# Redesigning a minibinder for the cellobiose-specific phosphotransferase IIB component

The target was the bacterial cellobiose-specific phosphotransferase enzyme IIB component.

Target sequence: MKKILLVCAAGMSTSMLVKRMIDHANAISLEVNISALAIAEAKGKIKNNEVDVVLLGPQVRFQKPEIEAVAQGKMPVAVIEMKDYGTMNGQAVLEFAMKLLQE

Starting binder sequence: SKKEKQKRIKKLIKDIGENIENIPWTIQVIINLIKDIKNVIKKGKATEKDKEEILEKIFIIAESIMVLTMLIKKLIKALQ

Co-folded model of the target and the binder:
């Protein structure tokens, strides 16, 4: 089961997005674990190789190099487009995550 | 060191610039929040889905402001 981690500034702005991603995953019978953490908590899971893909909220885009350094190439790290993040487009974000997992 | 301070200031300016580039999309979130509120007023009630969508948009706006504010405060401190 693939593990998708969303990373946000304070952990407040992703709950609906995660819910909509889970709803879409269930609708297409996709078995996936989707969670969100603030940047500080996320680093531990990334360092320990506990997730399969990391999606950064656009507000924390500036931290991508630091997160990539922590990941050391063990999993993809990418930034969610603001248009999908700001509209809480769970389908688009889940599809983005799944494309990164296939690469 | 003066060189390390200059490097930190340059990084902060870059980080602030990246967050400024998000402002047009943050404005779009605000516009959509206003539309959600207008729709709730027109219906005369807010469903649980309406409340959740409105709250999440407020959080997106608040986190965007918080990050930019934090970066600007760090820059001001570094310039002192």
């Amino acid at each position: 089961m693939k593990k998708i981690l969303l990373v946000c500034a304070a952990g407040m702005s992703t709950s609906m997005l995660v819910k909509r991603m889970i709803d879409h995953a269930n609708a297409i019978s996709l078995e996936v674990n989707i969670s969100a953490l603030a940047i500080a908590e996320a680093k531990g899971k990334i360092k320990n190789n506990e997730v399969d893909v990391v999606l950064l909220g656009p507000q924390v885009r500036f931290q991508k190099p630091e997160i990539e350094a922590v990941a050391q190439g063990k999993m993809p790290v990418a930034v969610i487009e603001m248009k999908d993040y700001g509209t809480m487009n769970g389908q688009a974000v889940l599809e983005f995550a799944m494309k990164l997992l296939q690469e | 060191s003066k060189k390390e301070k200059q490097k930190r200031i340059k990084k902060l300016i870059k980080d602030i610039g990246e967050n400024i580039e998000n402002i047009p999309w943050t404005i779009q979130v605000i516009i959509n929040l206003i539309k959600d509120i207008k729709n709730v007023i027109k219906k005369g009630k807010a469903t649980e889905k309406d409340k959740e969508e409105i709250l999440e948009k407020i959080f997106i706006i608040a986190e965007s402001i918080m990050v930019l504010t934090m970066l600007i405060k760090k820059l001001i401190k570094a310039l002192q």

All structures and binding outcomes described here were predicted by computer, and none was measured in an assay.

## 1. D15N+N22L+W25F

D15N+N22L+W25F was predicted to diminish binding sharply. On the starting binder's first helix, D15 lay against target F62, N22 hydrogen-bonded to the backbone of target P58, and W25 covered target M82 and K83. Leucine's side chain cannot form that hydrogen bond, a possible cost, but the variant could not be placed reliably and no mutation was tested alone.

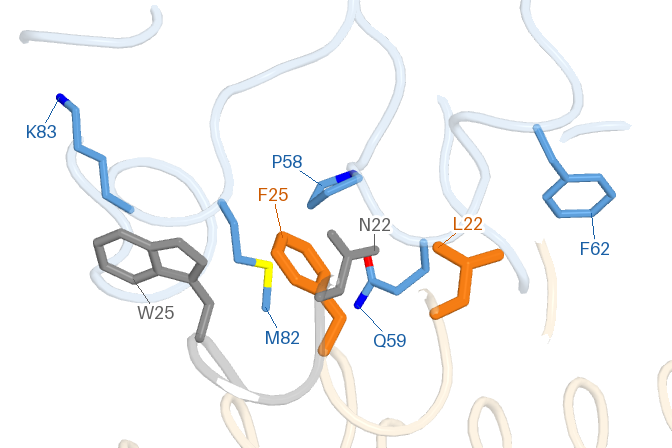
W25F and N22L overlaid on the earlier pose, with old side chains gray, new ones orange, and target P58, Q59, F62, M82 and K83 blue. Only one of the repeated predictions is pictured each time, with dashes for its possible hydrogen bonds; the text goes by what most predictions agree on, which may be fewer bonds.

## 2. N19R+V29A

N19R+V29A came out far behind the starting design in the prediction. Binder N19 had only grazed target Q59 and F62, while V29 rested on target G86. No dependable binding mode emerged. Arginine may have crowded the first site, or alanine may have been too short at the second.

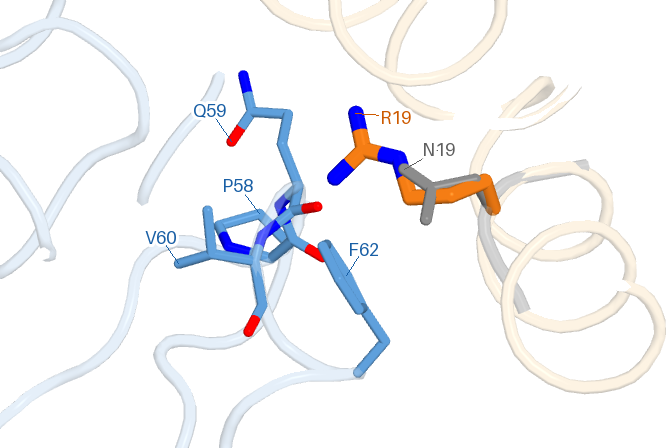
N19R superimposed on the earlier pose, near target P58, Q59, V60 and F62.

## 3. V29M+L71A

V29M+L71A left predicted binding about level and was not kept. Binder M29 still reached target G86, but shortening L71 on the second helix removed its contact with target F62. The first helix also changed partners: E18 replaced D15 against target F62, and N22 bonded to target R61 instead of P58. Gains may have offset losses.

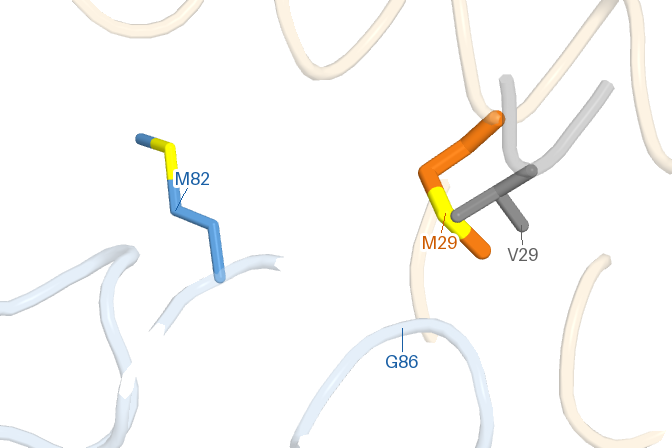
V29M beside target M82 and G86.

## 4. K11Q+N19S+W25F

K11Q+N19S+W25F was expected to be a weaker binder than the starting design. Binder K11 and N19 had been at the fringe of target F62, whereas W25 sat against target M82 and K83. A smaller, wholly nonpolar ring may have suited that patch less well, although the variant's uncertain placement left the cause open.

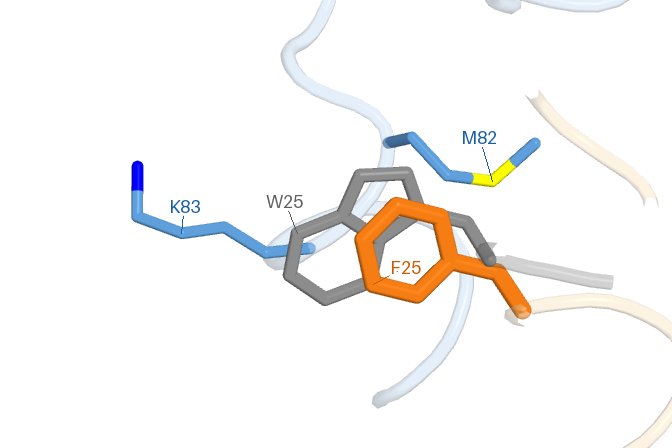
W25F next to target M82 and K83.

## 5. W25Y+L55Q

W25Y+L55Q came out roughly even in the prediction, so the starting design stayed. Tyrosine preserved the packing on target M82 and K83, suggesting that tryptophan was not essential. Binder position 55 had no lasting target contact before or after, and binder I60 lost touch with target Y85.

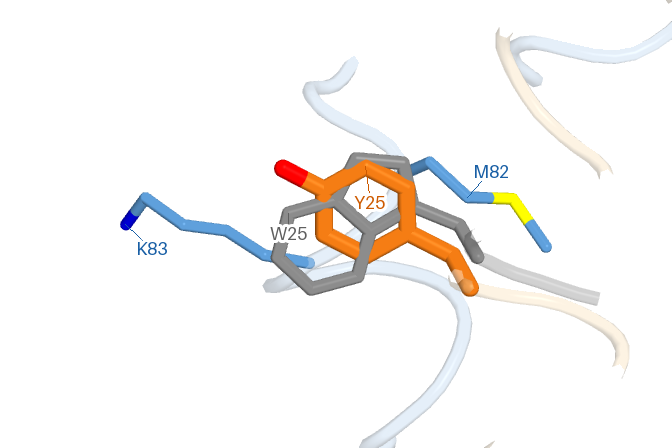
W25Y with target M82 and K83.

## 6. E56W+E63K

E56W+E63K was predicted to diminish binding severely. Both glutamates, on the binder's second helix, had hydrogen-bonded to the target backbone: E56 at T14, S15 and M16, and E63 at M12 and S13. Carboxylates readily accept bonds from backbone NH groups, which tryptophan and lysine side chains cannot do. That probably explained why no convincing complex was found.

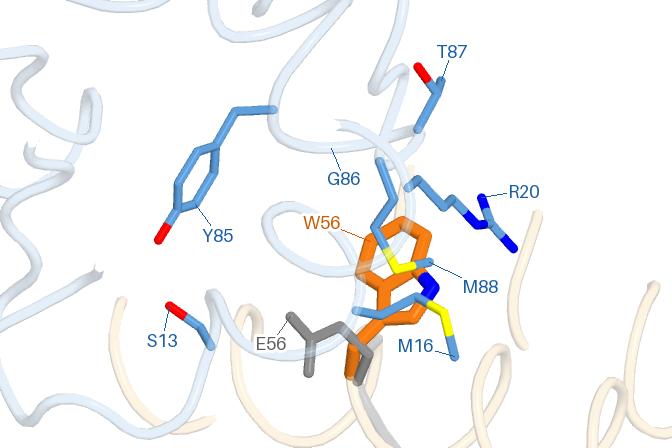
E56W laid onto the earlier pose, among target S13, M16, R20, Y85 and M88.

## 7. K2E+E52K+F59E

K2E+E52K+F59E fell behind in the prediction. Binder K2 had made no consistent contact, but E52 had leaned on target M16, and F59 on target M12 and S13. The new arrangement was uncertain. Replacing an aromatic ring with a charge beside a greasy methionine was one plausible penalty.

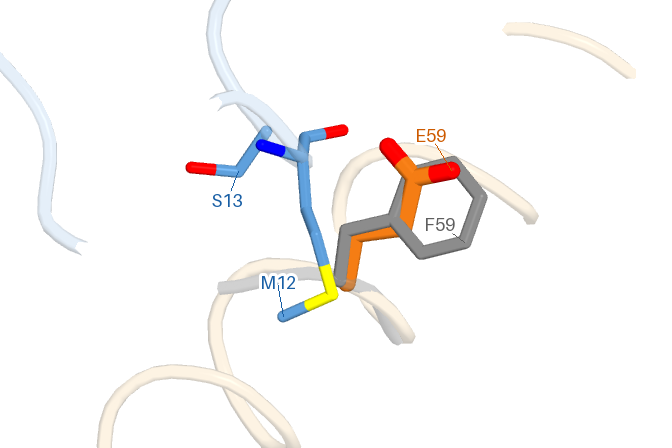
F59E beside target M12 and S13.

## 8. F59Y+E63V

F59Y+E63V was expected to be a much weaker binder. Binder F59 and E63 had both engaged target M12 and S13, and the variant had no trustworthy fit. Tyrosine added only a hydroxyl, whereas valine removed a hydrogen-bonding carboxylate, making E63V the likelier cause.

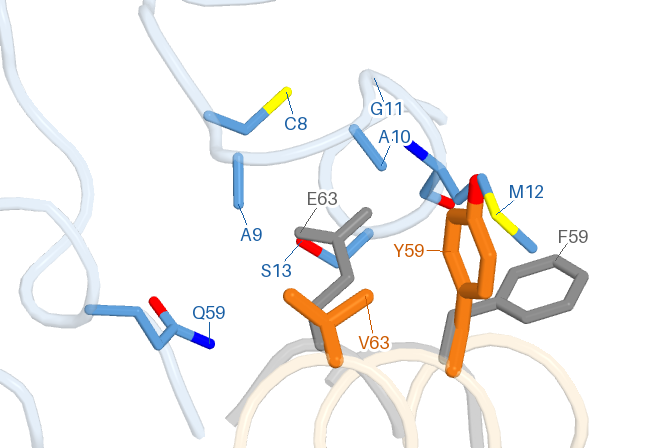
E63V and F59Y overlaid on the earlier pose, along target C8 through S13 and Q59.

## 9. D15Y+S64T

D15Y+S64T was predicted to boost binding and became the best design so far. The partners were unchanged: binder Y15 lay on target F62, and T64 hydrogen-bonded to target Q59. An aromatic ring plausibly suited phenylalanine better than a charged aspartate had, while threonine kept the hydroxyl and added a methyl group. Either or both could have helped.

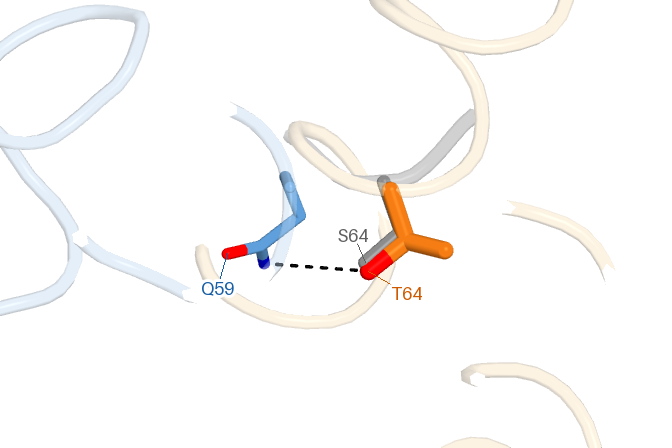
S64T next to target Q59.

## 10. N22L+W25D

N22L+W25D came out far behind variant 9 in the prediction. There, binder N22 had bonded to the backbone of target P58 and touched M82, while W25 spanned target M82, K83 and T87. Giving up both a polar amide and a broad ring may have loosened the first helix, though the new contacts could not be resolved.

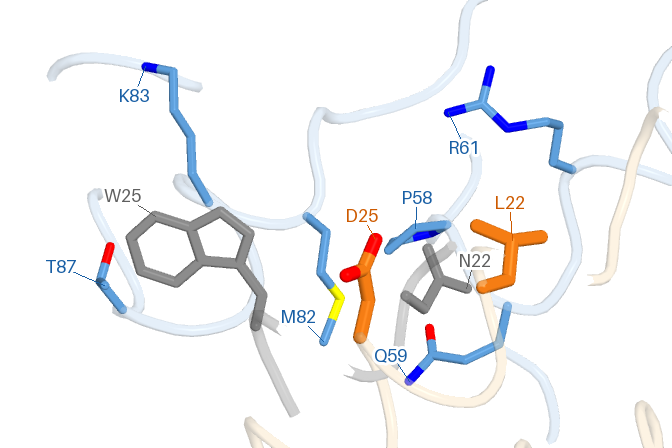
N22L and W25D on the earlier pose, near target P58, M82, K83 and T87.

## 11. E63N+L71Y

E63N+L71Y was predicted to diminish binding greatly. Binder E63 had hydrogen-bonded to target S13 and the backbone of A10 and M12, and L71 had met target F62. No clear docking position remained. Asparagine can form hydrogen bonds but may have lacked the necessary reach or charge, and the bulkier Y71 could also have contributed.

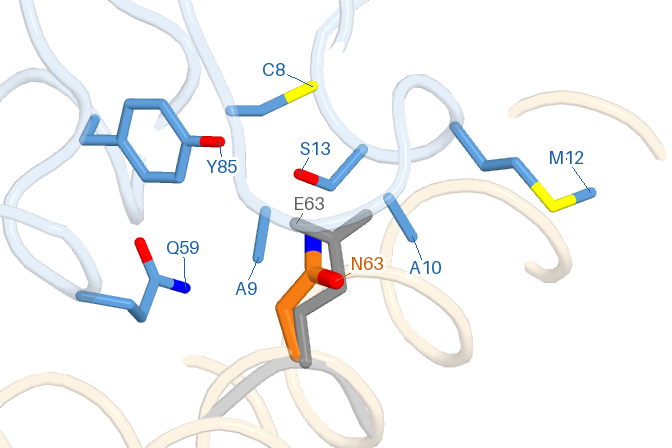
E63N superimposed on the earlier pose, beside target A9, A10, M12 and S13.

## 12. N19K+V67T

With N19K+V67T, the design was expected to be a far weaker binder. Binder V67 had nestled against target Q59 and F62, with N19 at the edge of that patch. The variant's position was unreliable. Threonine may have made a nonpolar contact too polar, or a positive charge at 19 may have been unwelcome, as variant 2 also hinted.

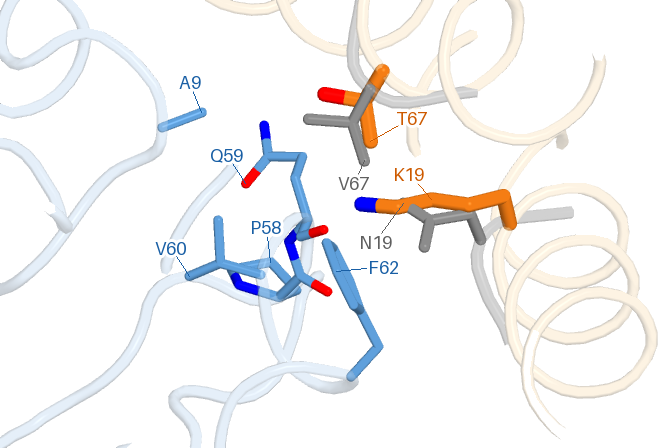
V67T and N19K laid onto the earlier pose, near target A9, P58, Q59 and F62.

## 13. K57I+F59G

In the prediction, K57I+F59G finished far behind the best design so far. Binder K57 had lain along target M88, and F59 against target M12 and S13. No well-defined complex resulted. Glycine removed the ring entirely and tends to destabilize helices, either of which could have hurt, though K57I was not ruled out.

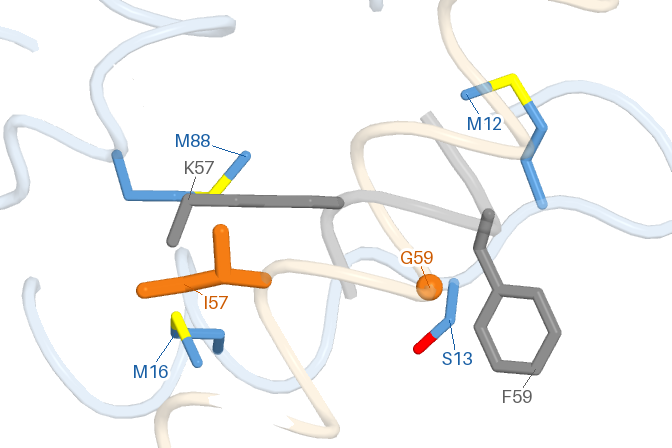
F59G and K57I with target M12, S13, M16 and M88.

## 14. E52Q+E56D

E52Q+E56D came out ahead of variant 9 in the prediction, and both mutations were carried forward. Binder E52 had only brushed target M16, whereas neutral Q52 settled against S15 and M16. The shorter D56 kept its carboxylate bonded to the backbone of target S15 and M16 but let go of T14, and binder K57 lost contact with target M88. Closer packing at 52 or a less flexible acid at 56 may have outweighed those losses.

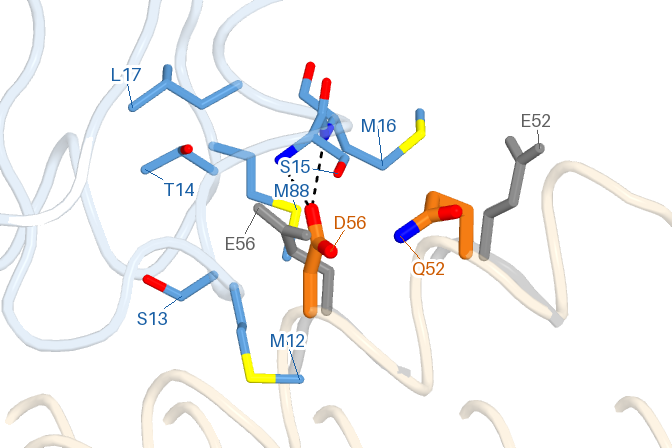
E56D and E52Q beside target S13, T14, S15, M16 and M88.

## 15. Y15Q+E53D

Y15Q+E53D was predicted to diminish binding steeply relative to variant 14. Yet binder Q15 still touched target F62, and D53 kept the salt bridge to target R20. Packing thinned instead: binder position 53 lost target M16, while binder N22, W25 and V67 lost target M82, T87 and Q59, respectively. These modest changes did not fully explain so large a drop.

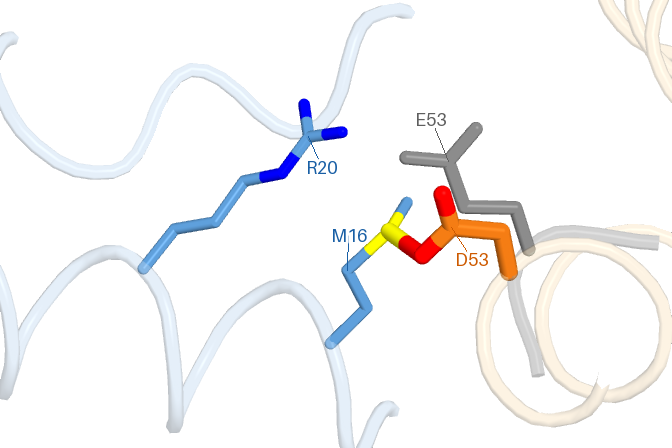
E53D near target M16 and R20.

## 16. N19Q+W25Y+K49S

N19Q+W25Y+K49S was expected to be a stronger binder and replaced variant 14 as the best design so far. Binder Q19, one carbon longer than asparagine, reached target Q59 and hydrogen-bonded to its backbone. Y25 held target M82 and K83 but not T87, and S49 largely withdrew from target M16. Among other shifts, binder E53 moved from target M16 to M88, and E63 lost its bond to target M12. The new bond from Q19 was an appealing explanation, but no variant isolated it.

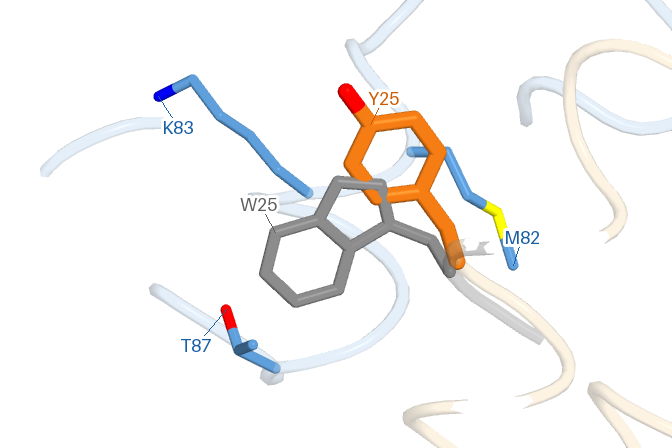
W25Y beside target M82, K83 and T87.

## 17. Q19F+E63F

Q19F+E63F came out far behind variant 16 in the prediction. Binder Q19 had hydrogen-bonded to target Q59, and E63 to target A10 and S13. Phenylalanine side chains could supply none of these bonds and may have been too bulky, consistent with the absence of a credible bound structure.

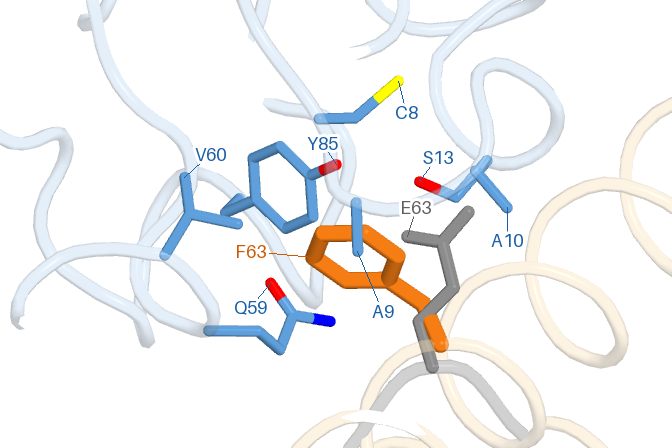
E63F overlaid on the earlier pose, among target A9, A10, S13, Q59 and Y85.

## What the predictions favored

Variant 16 was the best design overall and was expected to be a far stronger binder than the starting design. It carried D15Y+N19Q+W25Y+K49S+E52Q+E56D+S64T, and its interface was modelled with confidence.

Final binder sequence: SKKEKQKRIKKLIKYIGEQIENIPYTIQVIINLIKDIKNVIKKGKATESDKQEILDKIFIIAETIMVLTMLIKKLIKALQ

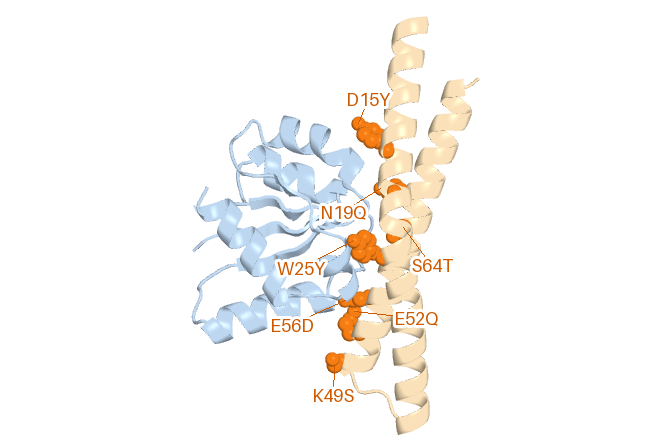
The whole final complex, with the target pale blue, the binder pale orange and the side chains that differ from the start as orange spheres.

The predictions favored acidic side chains at binder positions 56 and 63, hydrogen-bonded to the target backbone from A10 to M16. Aspartate or glutamate served at 56, while every variant replacing E63 fell far behind, though always with a second mutation present. Around them, binder F59 covered target M12, Q52 met target S15 and M16, and E53 paired with target R20.

Around target F62, the favored design placed aromatic or nonpolar side chains: Y15, V67, M70 and L71, the last apparently dispensable. It offered target Q59 neutral hydrogen-bonding partners in Q19 and T64. At binder position 25, either tyrosine or tryptophan suited target M82 and K83.

Because mutations were always combined, the warnings are inferences. The predictions disfavored variants that removed either key carboxylate, stripped the ring from 59, or put a positive charge at 19, leucine at 22, or phenylalanine or aspartate at 25. Even small changes such as V67T and E53D appeared in variants far behind. The combinations they favored kept the acidic anchors and aromatic packing while adjusting side-chain reach and polarity.